Interviewer: The target is a PIN domain-containing protein from Cyanophyceae: MIIVSDTTPLSELAKVGKLNLLHDIYGKIIIPQEVYHEVTTGNHPAVNLVQLADWIERRTISSSEKVSTLKTITNLGWGECAAMILAEELEADQLLIDDLEARRVALSRNLKITGTLGILLVAKQLGLITSVQEVLEALITQGKRINPRLYQEVLSTAQESL

The starting design is a 73-residue minibinder: NDEEEALRVLLEFANKFTMLAQVIEETEENGGEPTEEEEREMRRLRRKIRKYLRIFQRIKRRMRRRERRRRHQ

The two are predicted to dock like this:
């Protein structure tokens, strides 16, 4: 299984001490050098956990002109564009990406995508976490915005009381 | 293998679910209401996710039992 990730799923999970969920579910994650740079130059101490994770593989994109072109025609960040182009080059089974506009662009390019909240639902059922709500609250405390409908739907699907 | 396929399908439904919820929230923020079709699709996706969660959990339980028996042999 070939899994490529954008910055946001890595940094958010690292900030709440849950980066290892990706290791436990997927085994290995592949990121473009642009995403590695974005994650590891942040100020939060937990982002250094990506640096220490030997199961996160860095890759250089062969088609750097495609990244620049995608950046020019969209309103996306460099990490998001790089992750999409790398996922295309590797024929990735999943692209981990959270931003709604980035997910729309990825789907229009025939990429299969997964977000942080879907990962939490799977982690609960694998017994890797005991409460999706607890992790969501930790993410909110770290500054993540989660719309109220999505919050409720995720918890209802996880069969957790509000 | 069966575990990897079940995981892939589960994550695919979870993605469709979170996307549709975000689209509906965007509609509601602009003063609209979700269509009956969108509400039906949300219920369908929730049922599919729950179904595949149970399938995946059964696979993991069988694998953990086989590992325990192997250790005691």
């Amino acid at each position: 299984m070939i899994i490529v990730s954008d910055t946001t799923p890595l940094s958010e999970l690292a900030k709440v001490g849950k980066l290892n969920l990706l290791h436990d579910i997927y085994g290995k994650i592949i990121i473009p050098q642009e995403v590695y740079h974005e994650v590891t130059t942040g100020n939060h101490p937990a982002v250094n956990l990506v640096q220490l994770a030997d199961w996160i593989e860095r890759r250089t994109i062969s088609s750097s002109e495609k990244v620049s072109t995608l950046k020019t025609i969209t309103n996306l960040g460099w990490g998001e564009c790089a992750a999409m182009i790398l996922a295309e080059e590797l024929e990735a089974d999943q692209l981990l990406i959270d931003d709604l506009e980035a997910r729309r662009v990825a789907l229009s390019r025939n990429l299969k995508i997964t977000g942080t909240l879907g990962i939490l639902l799977v982690a609960k059922q694998l017994g890797l976490i005991t409460s999706v709500q607890e992790v969501l609250e930790a993410l909110i405390t770290q500054g993540k915005r989660i719309n109220p409908r999505l919050y409720q739907e995720v918890l209802s699907t996880a069969q957790e009381s509000l | 293998n069966d575990e990897e396929e079940a995981l892939r399908v589960l994550l695919e439904f979870a993605n469709k679910f979170t996307m549709l919820a975000q689209v509906i929230e965007e509609t509601e923020e602009n003063g609209g209401e979700p269509t009956e079709e969108e509400e039906r699709e949300m219920r369908r996706l929730r049922r599919k996710i729950r179904k595949y969660l149970r399938i995946f959990q059964r696979i993991k339980r069988r694998m953990r039992r086989r590992e325990r028996r192997r250790r005691h042999q």

How does it sit on the target?

Designer: The model cannot settle on a placement for it. All the structures and binding outcomes here are computed predictions, not measurements.

Interviewer: The first step is Asn15→Gly, in the binder's first helix, with no reliable starting contacts to describe. Is binding impaired?

Designer: Not at all; predicted binding is greatly enhanced, and this becomes the current lead. Gly15 only grazes the target's Arg103, Ile113 and Thr114. Having no side chain probably lets the helix lie close against them.

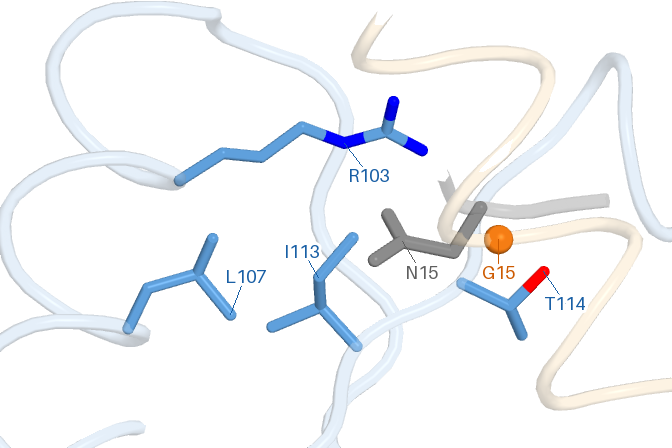
Asn15→Gly near target Arg103, Ile113 and Thr114, with the old side chain gray, the new residue orange and target residues blue. In every panel, a dashed line is a polar contact in that particular model; the description keeps to bonds found in a majority of the models.

Interviewer: In the binder's second helix, Met42 packs against target Glu153, while Arg46 forms a salt bridge with Glu153 and a hydrogen bond with Thr157. How does Met42→Arg/Arg46→Gly affect the thermodynamic favourability of binding?

Designer: It falls sharply in the prediction, so both changes are dropped. Arg42 pairs with Glu153 but sits near the target's like-charged Arg149, and Gly46 hardly reaches Thr157. Repulsion or a glycine-loosened helix could be responsible; this step cannot separate them.

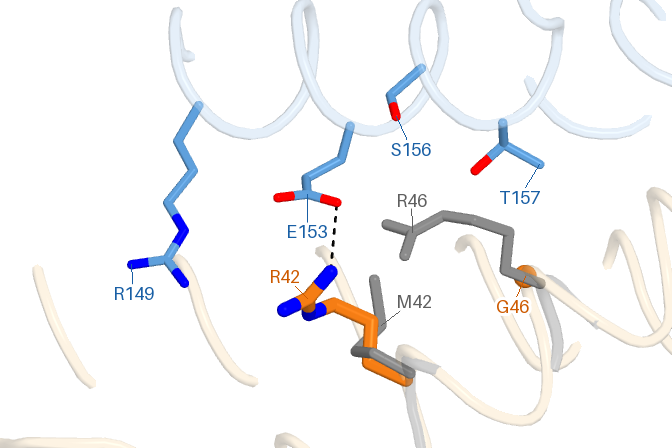
Met42→Arg/Arg46→Gly near target Arg149, Glu153 and Thr157.

Interviewer: Binder Gln22, in the first helix, lies against target Leu100 and hydrogen-bonds to Arg103 and the backbone of Asp98. What does Gln22→Glu do to affinity?

Designer: It probably lowers it, so Gln22 stays. Glutamate gains a salt bridge with Arg103 but cannot donate the bond to Asp98, and binder Thr18 loses its bond to Arg103. Whether that trade explains the drop is unclear.

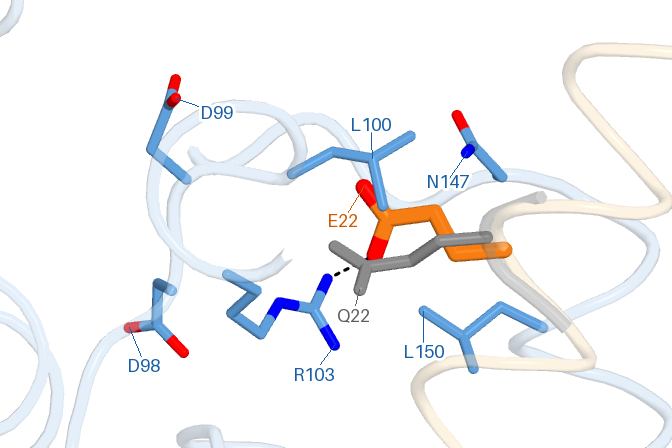
Gln22→Glu near target Asp98, Leu100 and Arg103.

Interviewer: Earlier in that helix, Glu4 touches target Met1 and bonds to its backbone, and Glu12 rests on target Lys112. Does Glu4→Ile/Glu12→Gln impair binding?

Designer: No, it's predicted to be preserved, and the current lead stands. Ile4 barely reaches Met1, while Gln12 still rests on Lys112. Neither negative charge seems essential.

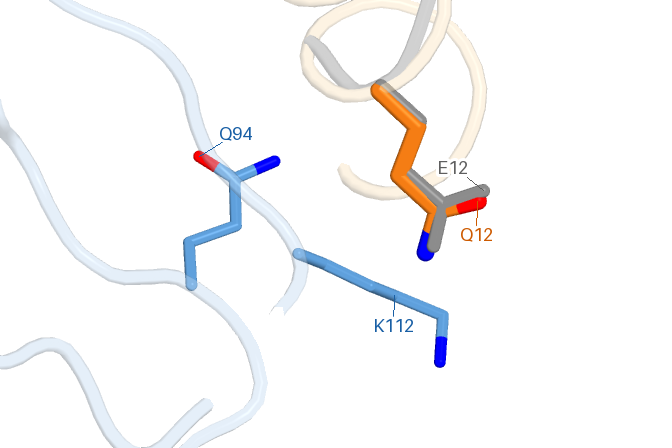
Glu12→Gln near target Gln94 and Lys112.

Interviewer: Binder Leu10 packs against target Val122. How favourable is binding after Leu10→Ile?

Designer: Computed favourability is essentially unaffected, so leucine stays. Isoleucine, which branches nearer the backbone, only brushes Val122, and some neighbouring packing is lost. Binder Leu11 gains a backbone hydrogen bond to target Thr114, which may compensate.

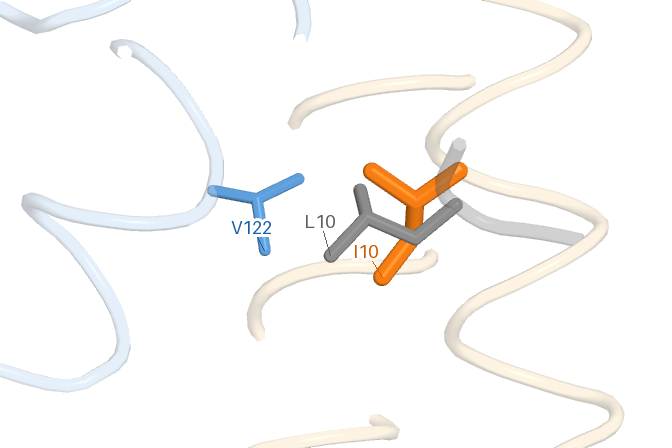
Leu10→Ile beside target Val122.

Interviewer: Leu53, in the binder's second helix, leans on target Gln125. How does Leu53→Thr change affinity?

Designer: It probably raises it, and this is the new current lead. Threonine keeps the packing and adds a hydrogen bond to Gln125. A small hydroxyl-bearing side chain plausibly suits that polar amide better than a hydrocarbon does.

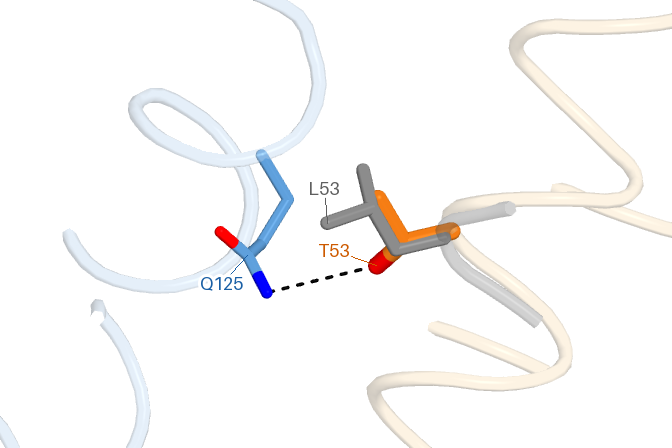
Leu53→Thr beside target Gln125.

Interviewer: Binder Leu11 contacts the target's Ile25, Tyr26 and Val122, with that backbone bond to Thr114. Is binding impaired by Leu11→Ser?

Designer: No, the model has it preserved, and Leu11 remains. Serine gives up Ile25, Val122 and Thr114, but hydrogen-bonds to Tyr26 and touches Gln94. Polar contact apparently makes up for the lost hydrophobic packing.

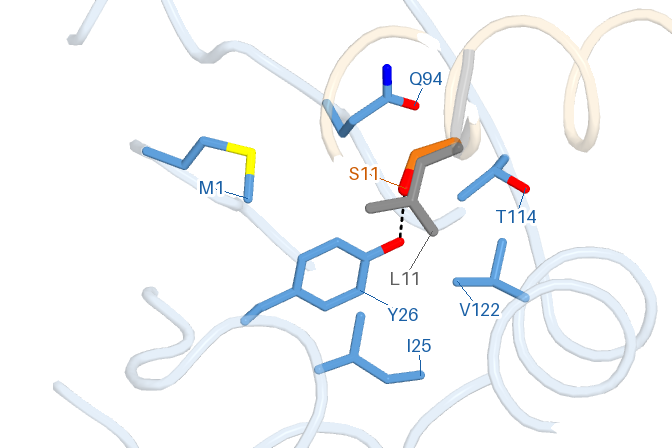
Leu11→Ser among target Ile25, Tyr26, Gln94 and Val122.

Interviewer: With Thr53 in place, binder Gln22 still meets target Asp98, Leu100 and Arg103. How does Gln22→Glu affect favourability now?

Designer: It is predicted to be about unchanged, and glutamine is kept. Glu22 again trades the Asp98 bond for a salt bridge with Arg103, and now also touches target Leu150. The contacts don't clearly explain the different result, but charge pairing has brought no gain either time.

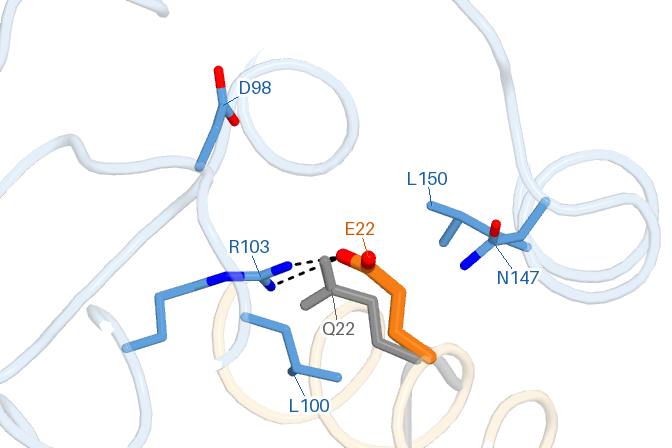
Gln22→Glu near target Asp98, Leu100, Arg103 and Leu150.

Interviewer: Binder Gly15 just skims target Arg103, Ile113 and Thr114. What happens to affinity with Gly15→Thr?

Designer: It probably drops a long way, so glycine stays. Threonine hydrogen-bonds to Thr114 and the backbone of Ile113, yet binder Glu12, Ala14 and Thr18 lose contacts with target Lys112, Gly118 and Arg103. Like asparagine, it may be too bulky here, displacing the helix.

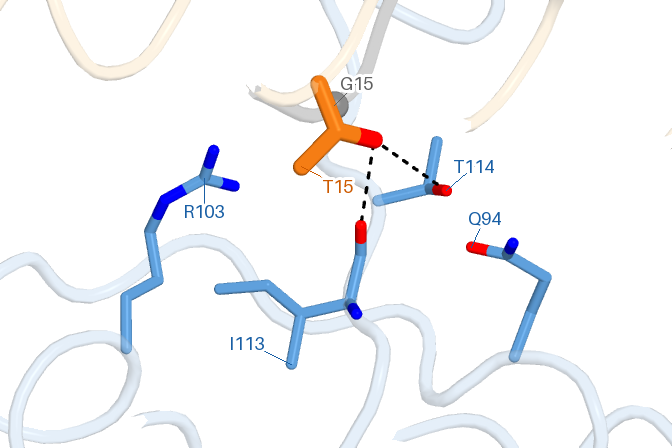
Gly15→Thr near target Arg103, Ile113 and Thr114.

Interviewer: Binder Arg46 bridges to target Glu153 and bonds to Thr157. Does reversing its charge with Arg46→Glu impair binding?

Designer: No, modelled binding is preserved, though the current lead keeps arginine. Glu46 still packs against Thr157, and binder Arg43 takes over the salt bridge with Glu153. That backup may be why the reversal is tolerated.

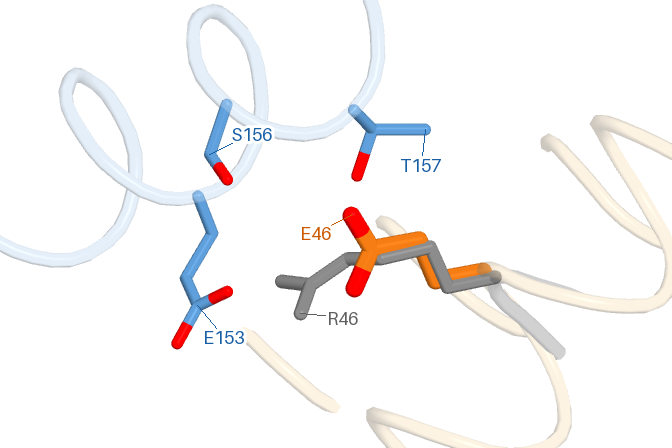
Arg46→Glu near target Glu153 and Thr157.

Interviewer: Ala14, in the binder's first helix, sits against target Gly118. How is favourability affected by Ala14→Gly?

Designer: It goes down in the prediction, and alanine is retained. Gly14 scarcely touches Gly118, and binder Glu12 loses target Lys112. Alanine's methyl group likely fills the shallow space over the target's glycine, and it also favours a helix.

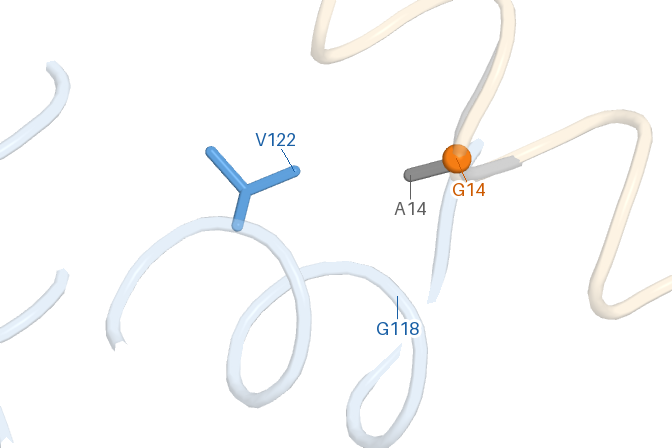
Ala14→Gly near target Gly118 and Val122.

Interviewer: Binder Arg50, in the second helix, only brushes target Ser156, Thr157 and Gln159. How does Arg50→Gln change affinity?

Designer: It probably leaves it unchanged, so Arg50 stays. Glutamine is just as loosely engaged with Thr157 and Gln159, suggesting that little depends on this side chain.

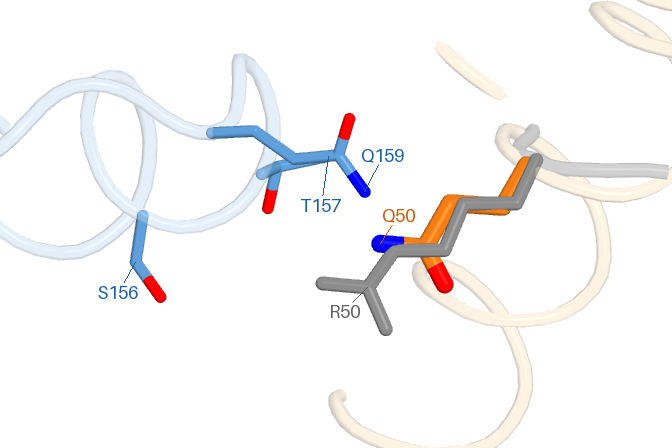
Arg50→Gln near target Ser156, Thr157 and Gln159.

Interviewer: Binder Leu11 still contacts target Ile25, Tyr26, Thr114 and Val122, and Phe56 in the second helix rests on target Leu126. Is binding impaired by Leu11→Thr/Phe56→Tyr?

Designer: Not at all; it's predicted to be enhanced, and both changes enter the current lead. Thr11 hydrogen-bonds to Tyr26 and touches Gln94, as serine did, but also packs against Thr114 and keeps the backbone bond. Tyr56 stays on Leu126. Threonine's mix of hydroxyl and methyl may help, but neither change is seen alone, so neither can take the credit.

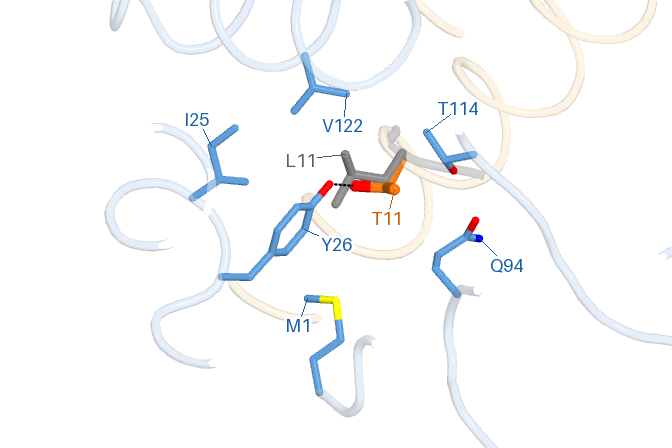
Leu11→Thr among target Tyr26, Gln94, Thr114 and Val122.

Interviewer: Next door to Tyr56, binder Gln57 hydrogen-bonds to the backbone of target Gln125. What does Gln57→Leu do to favourability?

Designer: In the model it is unaffected, and glutamine remains. Leucine cannot make that bond and hardly touches Gln125, so the bond seems dispensable.

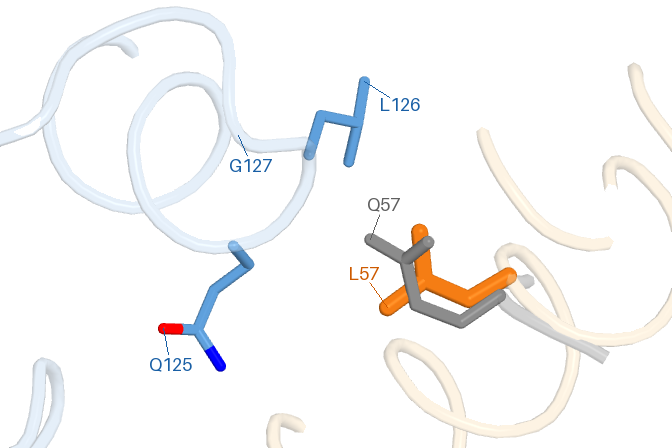
Gln57→Leu near target Gln125 and Leu126.

Interviewer: Binder Gln22 keeps its contacts with target Asp98, Leu100 and Arg103, while Glu36 in the second helix has no steady partner. How does Gln22→Glu/Glu36→Pro change affinity?

Designer: It probably stays about level, and neither change is kept. Glu22 pairs with Arg103 and touches Leu150, but gives up Asp98 and Leu100. Pro36 makes no lasting target contact either. The salt bridge again seems to offer no net advantage.

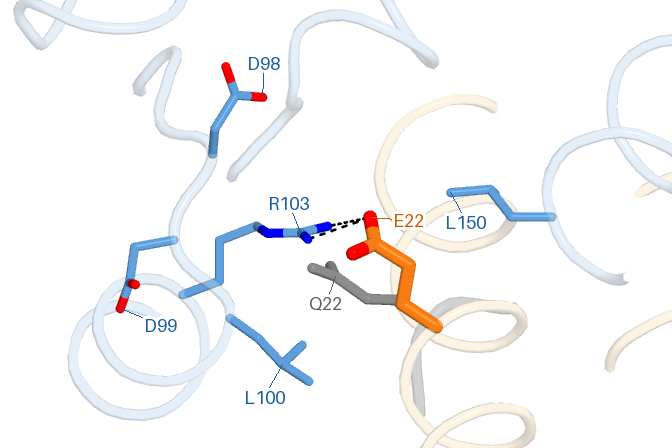
Gln22→Glu near target Asp98, Leu100, Arg103 and Leu150.

Interviewer: Does Gln22→Met impair binding, given glutamine's hydrogen bonds to target Asp98 and Arg103?

Designer: No, it's expected to be preserved, and the current lead stands. Methionine loses both bonds but packs against Leu100 and Arg103. A long nonpolar side chain can apparently substitute by lying along their hydrocarbon portions.

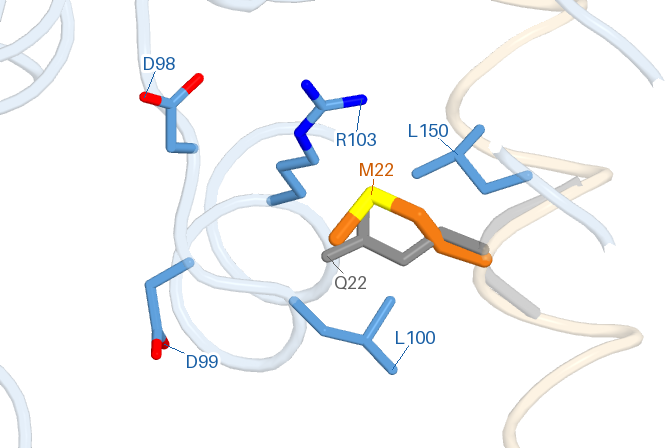
Gln22→Met near target Asp98, Leu100 and Arg103.

Interviewer: Binder Met42 packs against target Glu153. How is favourability affected by Met42→Leu?

Designer: Predicted favourability holds steady, so methionine stays. Leucine makes the same contact, suggesting that either uncharged side chain will serve.

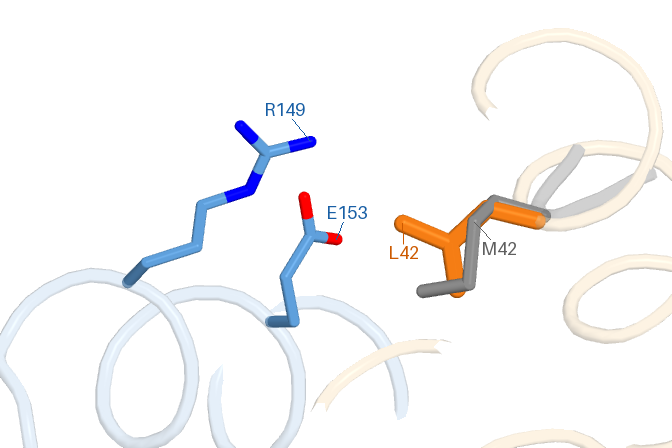
Met42→Leu near target Arg149 and Glu153.

Interviewer: Which design comes out best overall?

Designer: The one carrying Leu11→Thr/Asn15→Gly/Leu53→Thr/Phe56→Tyr. It has a confidently modelled interface and is predicted to bind far better than the start: NDEEEALRVLTEFAGKFTMLAQVIEETEENGGEPTEEEEREMRRLRRKIRKYTRIYQRIKRRMRRRERRRRHQ

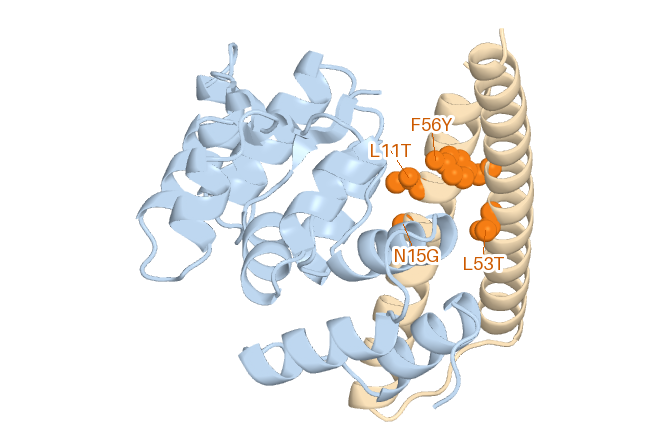
The final complex, with the target pale blue, the binder pale orange and side chains that differ from the start as orange spheres.

Interviewer: What does this target want from a binder?

Designer: The predictions favour a closely seated first helix, with glycine at 15 facing the target's Ile113 and Thr114, and alanine at 14 over Gly118. Around them, binder Leu7 and Met19 cover hydrophobic target residues such as Ile25 and Leu107, while Glu25, Glu26, Glu28 and Glu29 pair with target arginines, though none of those positions is varied here.

In the second helix, they favour threonine at 53, hydrogen-bonding to target Gln125. Threonine at 11, bonding to target Tyr26, and tyrosine at 56, against Leu126, are favoured as a pair. Position 22 takes glutamine or methionine, and 42 takes methionine or leucine.

They argue against larger residues at 15, glycine at 14, and arginine at 42 combined with glycine at 46. Glutamate at 22 is neutral at best. An added hydrogen bond or salt bridge is no guarantee of better predicted binding, especially when neighbouring contacts are lost.